Designing a minibinder against a bacterial ArsR-family regulator

A methionine, with its long, flexible, sulfur-containing side chain, sat on a helix of the binding site among a mixture of oily and charged neighbours. It belonged to our target, an ArsR-family transcriptional regulator from Burkholderiales. Every structure and every effect on binding here was computed by a prediction model, and none was measured.

The target's sequence was: MNSDDAVTALAALAQEARLALFRLLVQAGEQGMTVGALASSAGLAMNKTSFHLRTLAHANLVQVLPEGRFVRYVARFDRMHALRDYLGENCCGSNPQACAPGAAQRDAPPQTSTATRGQG

The starting binder, 71 residues with two helices, was: FTNGPLSPRELEIFLDLWDAIRETIKLFKRARGISDDAPGSADPEFSRAETRAMLPVVAAKFAAKMAARAQ

Computed backbone of the complex, before any changes:
């Protein structure tokens, strides 16, 4: 995750109702929640809840799983971990000694999908 | 459900991150002059520039919460 990706993710979370909906989805785990359950739990109108959830999906923070008449949303934990790792790597924006004395490299191999052979 | 929910430890980390983000939102709302005492009247979206400025603030609050939990 680069800085632009981190800003996109945080922008989607930086609204109190939307952040509360995302928390509910994280706590629901891989089962996720239907839009109706999310609206009821958050005390929001259905259309407002749906709008916020689409905003989260656009930022790749949730998955949308249509299930016939219902729509189920599931949090993307990989995106959560990516944001956490970005913040940990960049908490020392002015002082690297404060953040990562002997930090291990925890980046995903973003270029492995373009590798010719996996001689591993 | 082996590849599903966060472990209890991972969930604690997320909740600390969640709290750090929420506190940062309130700080930036206050900087705009938006009070928490005006419920429902203001639930703003922030610009990309404002959001980028939030990142180091979130990181600092998250680190503090993680440190407090570890002790």
């Amino acid at each position: 995750m680069n800085s632009d990706d981190a800003v996109t993710a945080l922008a989607a979370l930086a609204q109190e109702a939307r952040l509360a909906l995302f928390r509910l989805l994280v706590q629901a785990g891989e089962q996720g929640m239907t839009v109706g359950a999310l609206a009821s739990s958050a005390g929001l109108a259905m259309n407002k809840t749906s709008f916020h959830l689409r905003t989260l999906a656009h930022a790749n923070l949730v998955q949308v799983l249509p299930e016939g008449r219902f729509v189920r949303y599931v949090a993307r934990f990989d995106r959560m971990h990516a944001l956490r790792d970005y913040l940990g790597e960049n908490c020392c924006g002015s002082n690297p000694q404060a953040c990562a004395p002997g930090a291990a490299q925890r980046d995903a191999p973003p270029q492995t999908s373009t590798a010719t052979r996996g001689q591993g | 459900f082996t590849n599903g929910p966060l472990s209890p430890r991972e969930l604690e980390i997320f909740l600390d991150l969640w709290d750090a983000i929420r506190e940062t939102i309130k700080l930036f709302k206050r900087a705009r002059g938006i009070s928490d005492d005006a419920p429902g009247s203001a639930d703003p979206e922030f610009s990309r520039a404002e959001t980028r400025a939030m990142l180091p603030v979130v990181a600092a609050k998250f680190a503090a919460k993680m440190a407090a939990r570890a002790q």

Each mutant was built on the best binder so far, the incumbent, and compared with it. Mutations always refer to the binder.

The first mutant, p.Thr51Trp with p.Ala59Trp, came out behind in the prediction. Both tryptophans, on the second helix, kept the old contacts and reached further, to target Ala14 and Gly88 respectively. Elsewhere, binder Lys29 lost its salt bridge to target Glu16. The bulky rings may have shifted the fit, though neither was tested alone.

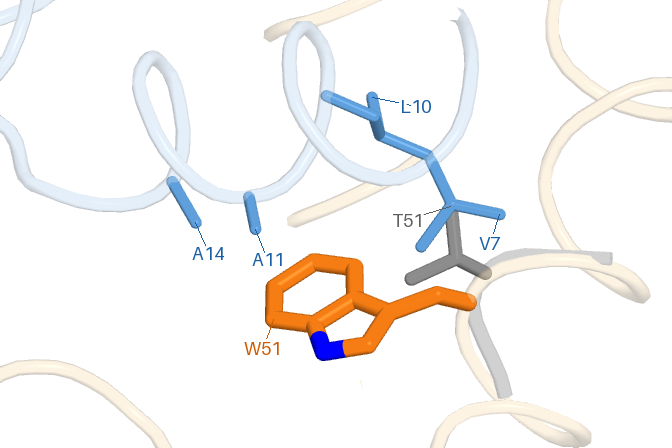
The p.Thr51Trp site by target Val7, Leu10, Ala11 and Ala14, with the old binder overlaid on the new pose (old side chain gray, new orange, target blue). Dashes in these pictures mark polar contacts in a single prediction; the text goes by what most predictions agree on, which may be fewer bonds.

Together, p.Phe14Met, p.Asp43Glu and p.Thr51Gln were predicted to impair binding. On the binder's first helix, Phe14 had lain against target Phe22, Arg23, Val26 and Met80; methionine kept only Met80. Binder Gln51 retained only target Ala11, and the binder's loop lost its hydrogen bond from position 43 to target Gln15. Thinner hydrophobic packing was a plausible cause.

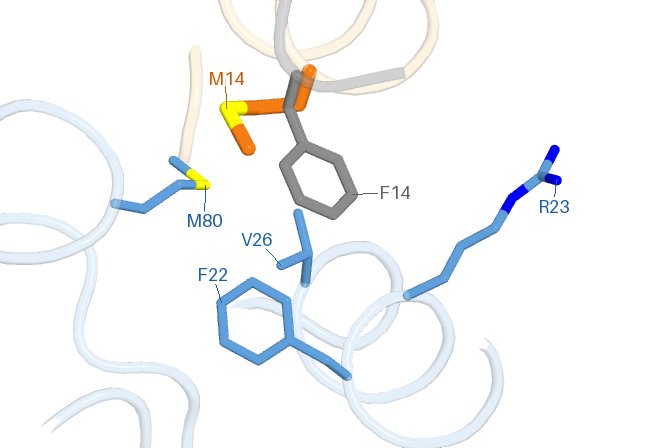
The p.Phe14Met site with target Phe22, Arg23, Val26 and Met80.

The pair p.Arg9Glu and p.Asp43Glu left predicted binding about the same. Binder position 9 made no lasting contact with either charge, while Glu43 only grazed target Gln15. The aspartate's hydrogen bond therefore seemed dispensable.

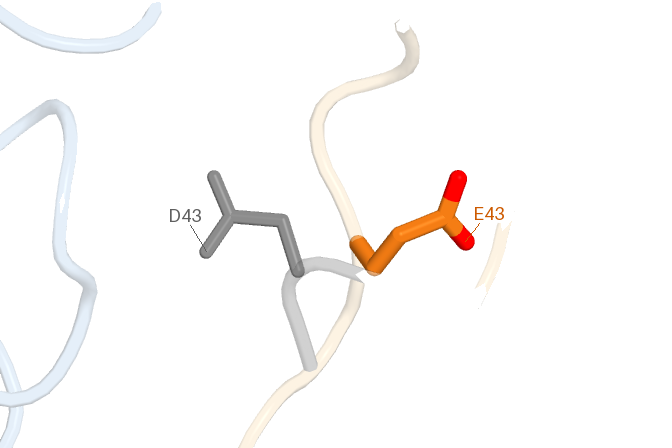
The p.Asp43Glu site, old binder overlaid on the new pose, with no target residue near enough to draw.

Combining p.Leu11Tyr, p.Phe46Tyr and p.Arg52His made little difference to the prediction. Binder Tyr11 settled against target Val26 and hydrogen-bonded to Gln27, but binder His52 lacked the arginine's salt bridge to target Asp4. Loop position 46 stayed marginal. Gain and loss may have cancelled.

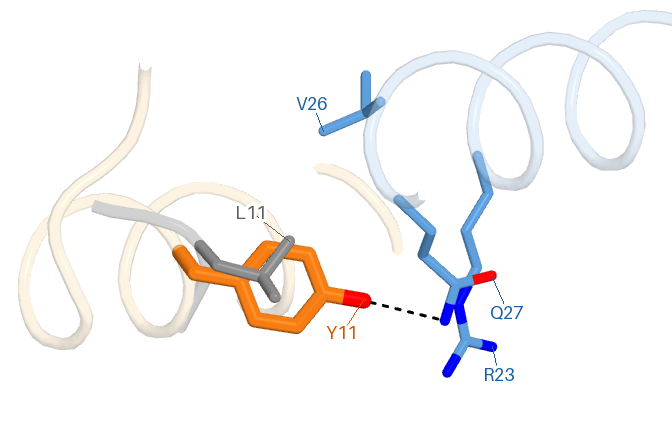
The p.Leu11Tyr site with target Arg23, Val26 and Gln27.

The mutant carrying p.Glu10Tyr and p.Arg52Ile came out level in the prediction. Binder Tyr10 still leaned on target His81, and binder Ile52 on target Val7. The salt bridge to target Asp4 vanished again, suggesting it was not essential. The starting design remained the incumbent.

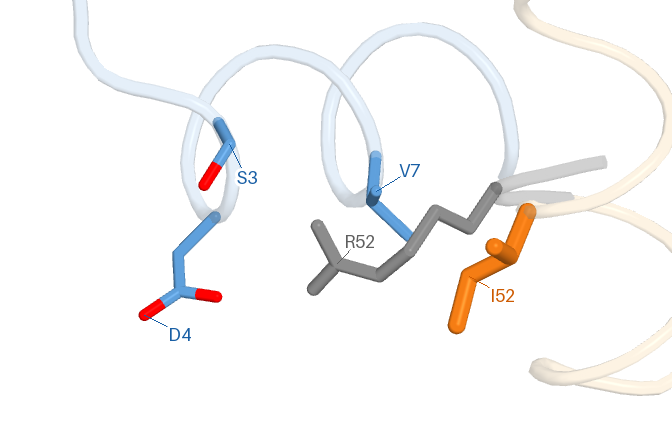
The p.Arg52Ile site with target Ser3, Asp4 and Val7.

Next, p.Pro44Val with p.Thr51Val was predicted to improve binding, and both were carried forward. Binder Val51 met the same target residues as threonine had: Val7, Leu10 and Ala11. Exchanging a hydroxyl for a methyl at similar size probably suited that nonpolar patch. Binder Val44 hardly reached the target, but the loop's hydrogen bond to target Gln15 passed from binder Asp43 to the backbone of Ala42, so either mutation could have contributed.

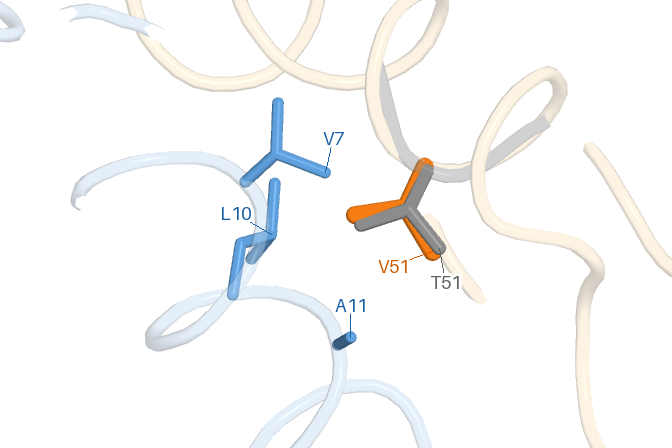
The p.Thr51Val site with target Val7, Leu10 and Ala11.

On its own, p.Trp18Leu came out ahead in the prediction and joined the incumbent. The first-helix tryptophan had rested on target Leu19 and Arg23, hydrogen-bonding to the Leu19 backbone. Leucine gave up that bond, kept both neighbours and added target Phe22, Val26 and Met80. The smaller side chain apparently nestled into a hydrophobic hollow that the rigid indole could not enter.

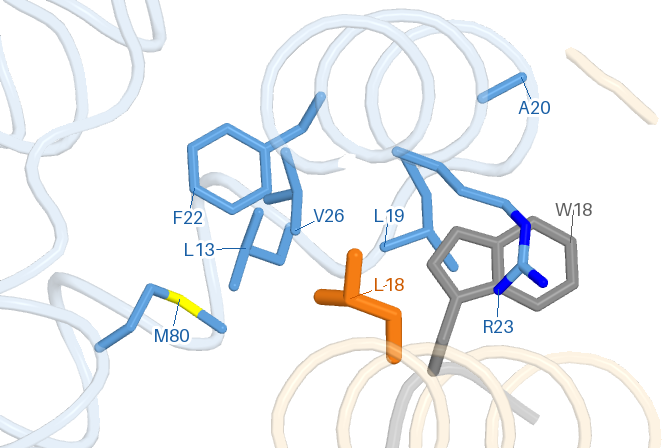
The p.Trp18Leu site with target Leu19, Phe22, Arg23, Val26 and Met80.

With p.Pro5His and p.Ala59Phe, predicted binding was essentially unchanged. Binder position 5 still only skimmed target Glu30. Binder Phe59 extended the alanine's contacts with target Leu87 and Cys91 to Gly88 and Cys92, but the wider coverage brought no evident reward.

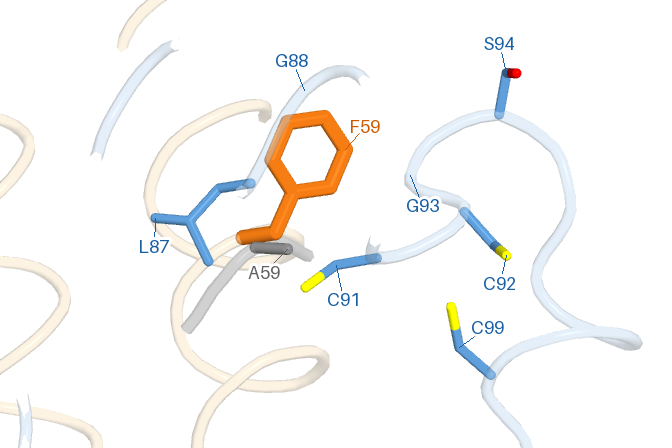
The p.Ala59Phe site with target Leu87, Gly88, Cys91 and Cys92.

The single mutation p.Leu17Ser was expected to hurt. From the first helix, binder Leu17 had pressed against target Met80, Leu83 and Arg84, whereas serine merely brushed Arg84. A short, polar side chain presumably left this largely oily surface uncovered.

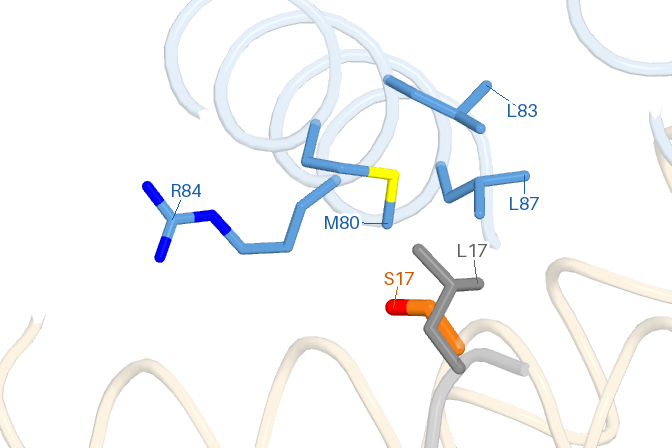
The p.Leu17Ser site with target Met80, Leu83, Arg84 and Leu87.

The combination of p.Phe1Ser, p.Thr2Pro and p.Asp19Tyr was expected to help, and it became the incumbent. Binder Ser1 surrendered the phenylalanine's contacts with target Gln63 and Arg76, while binder Pro2, at a previously idle position, lay against target strand residues Gln63 and Val74. Binder Tyr19 lost the aspartate's salt bridge to target Arg23 and found no steady partner. Proline may have anchored the tail, but its share was not isolated.

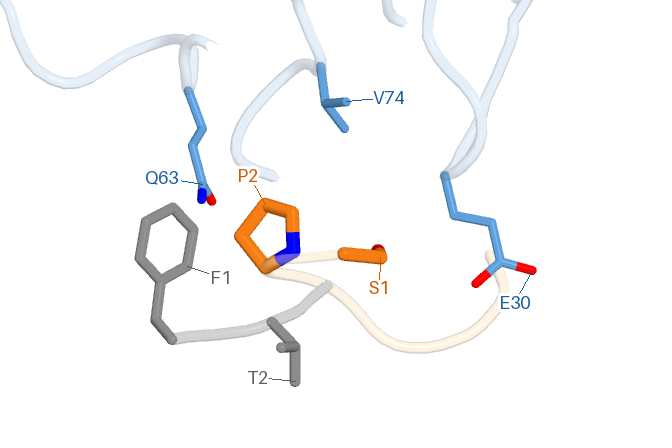
The p.Phe1Ser and p.Thr2Pro sites with target Glu30, Gln63 and Val74, old binder overlaid on the new pose.

Then p.Ala67Phe came out even in the prediction. Neither side chain at this position, late in the second helix, held any steady contact with the target.

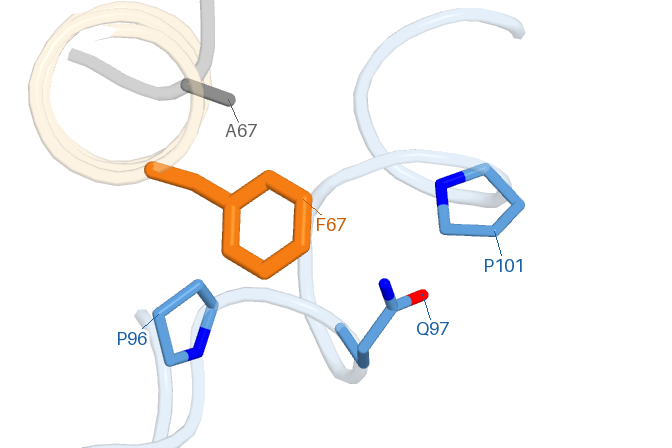
The p.Ala67Phe site with target Pro96, Gln97 and Pro101.

A mutant with p.Ser1Tyr, p.Glu10Thr and p.Arg48Trp fell far behind in the prediction. Binder Arg48 had hydrogen-bonded to target Thr8 and the Asp4 backbone; tryptophan simply rested on Asp4 and Val7. Binder Thr10 lost the glutamate's hydrogen bond to target His81, and position 1 stayed peripheral. The lost bonds may have mattered, yet those of Arg48 had also disappeared in the level p.Glu10Tyr and p.Arg52Ile mutant, so they were an incomplete explanation.

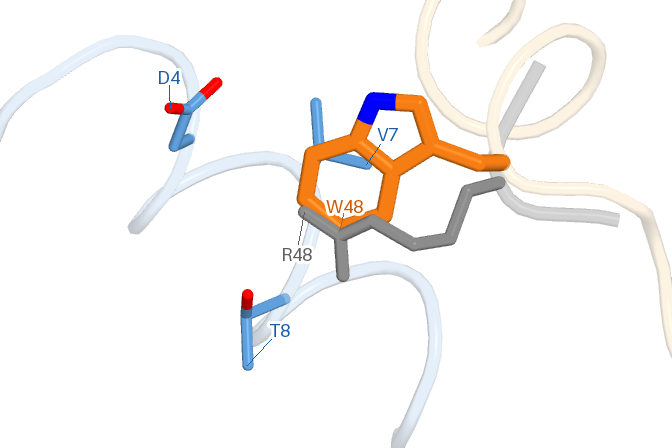
The p.Arg48Trp site with target Asp4, Val7 and Thr8.

Pairing p.Ser1Phe with p.Leu17His was predicted to impair binding greatly. Binder Phe1 picked up target Glu30, Leu65 and Val74. Binder His17 kept target Met80 but exchanged Leu83 for Arg84 and Leu87. A polar ring on this oily patch was the likelier culprit, given the serine result, although the tail mutation could not be excluded.

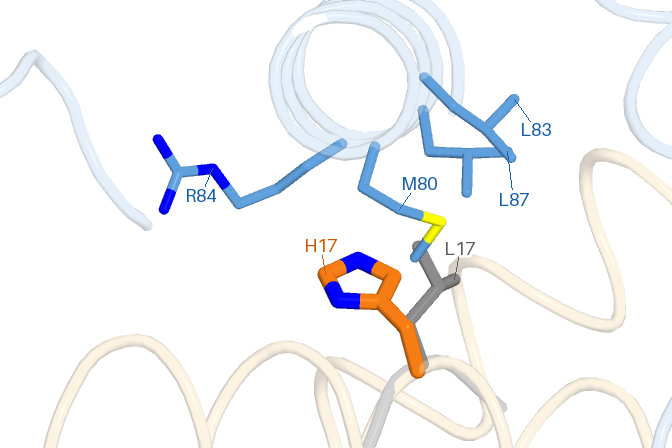
The p.Leu17His site with target Met80, Leu83, Arg84 and Leu87.

The trio p.Phe14Leu, p.Ser41Ala and p.Asp43Glu was expected to make no real difference. Binder Leu14 lost target Val26 but held Phe77, Met80 and His81, apparently enough to stand in for the ring. The two loop positions had little or no contact before or after.

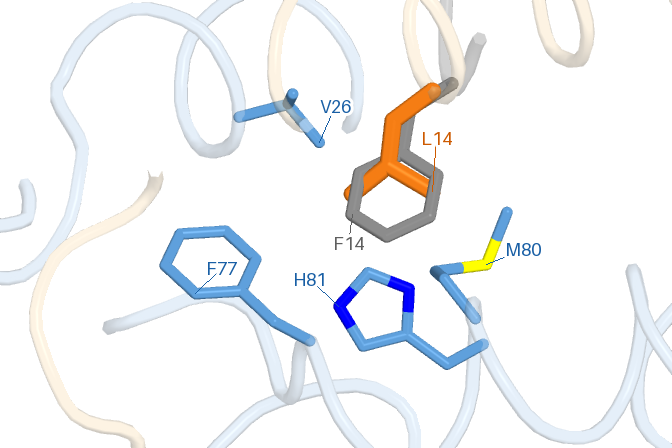
The p.Phe14Leu site with target Val26, Phe77, Met80 and His81.

In the prediction, p.Val51Ile with p.Ala63Ser roughly matched the incumbent. Binder Ile51 covered target Val7, Leu10 and Ala11 as valine had, consistent with a patch that accepted modest branched hydrophobes. Binder Ser63 let go of target Cys99 without apparent cost.

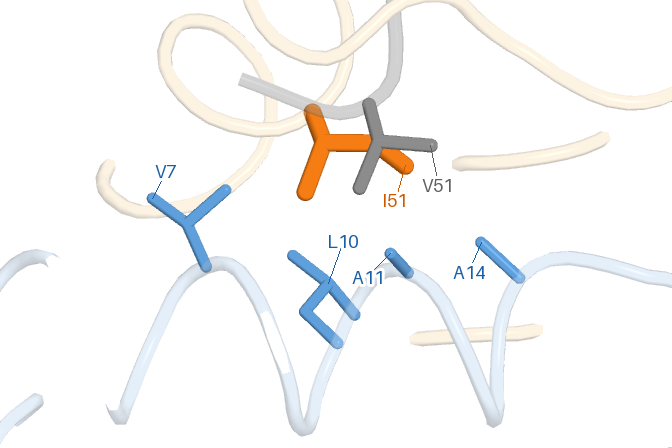
The p.Val51Ile site with target Val7, Leu10, Ala11 and Ala14.

The loop mutation p.Ala42Thr was predicted to be neutral. Threonine added a contact with target Glu16 and preserved the hydrogen bond to Gln15, which ran through the binder's backbone and so was available to either residue.

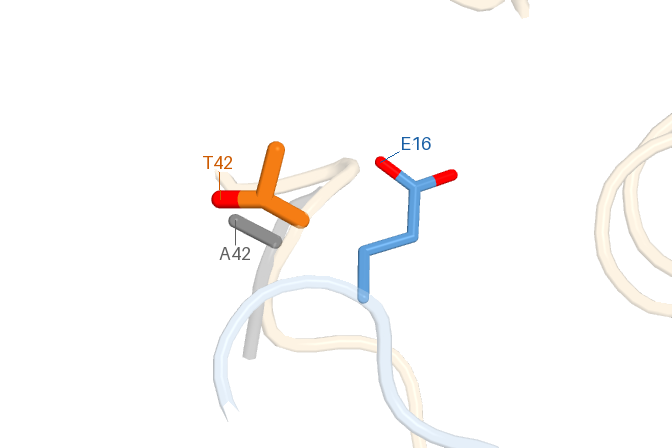
The p.Ala42Thr site with target Glu16.

The best design overall thus carried p.Phe1Ser, p.Thr2Pro, p.Trp18Leu, p.Asp19Tyr, p.Pro44Val and p.Thr51Val. It came out far ahead of the start in the prediction, with a confidently modelled interface.

Its sequence was: SPNGPLSPRELEIFLDLLYAIRETIKLFKRARGISDDAPGSADVEFSRAEVRAMLPVVAAKFAAKMAARAQ

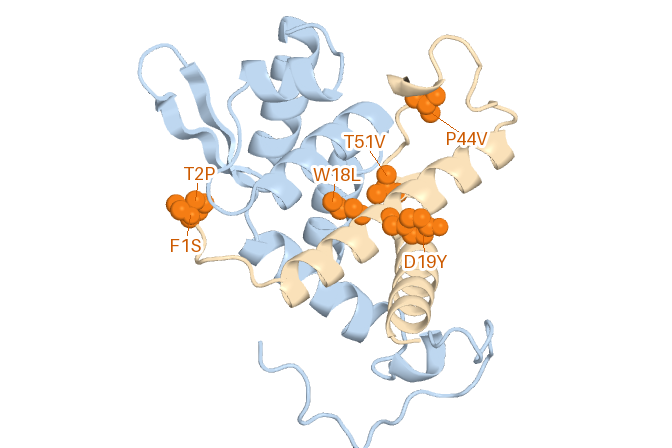
The whole final complex, target pale blue and binder pale orange, with side chains that differ from the start as orange spheres.

So what did this target want? The predictions favored a hydrophobic face on the binder's first helix, gathered around target Met80. The firmest evidence, from single mutations, was for leucine at binder positions 17 and 18, while position 14 accepted phenylalanine or leucine. On the second helix they favored valine or isoleucine at 51, facing target Val7, Leu10 and Ala11, and in the tail, proline at 2 against the target's strands. Both of those preferences rested on combined mutations, as did the case for keeping binder Glu10 and Arg48 as hydrogen-bonding partners.

The predictions argued against polar residues at binder position 17, tryptophan at 18 and, less certainly, tryptophan or glutamine at 51 and tryptophan at 48. Extra bulk at 59 or 67 earned nothing. Across the hydrophobic patches, a side chain that fitted appeared to count for more than a large one.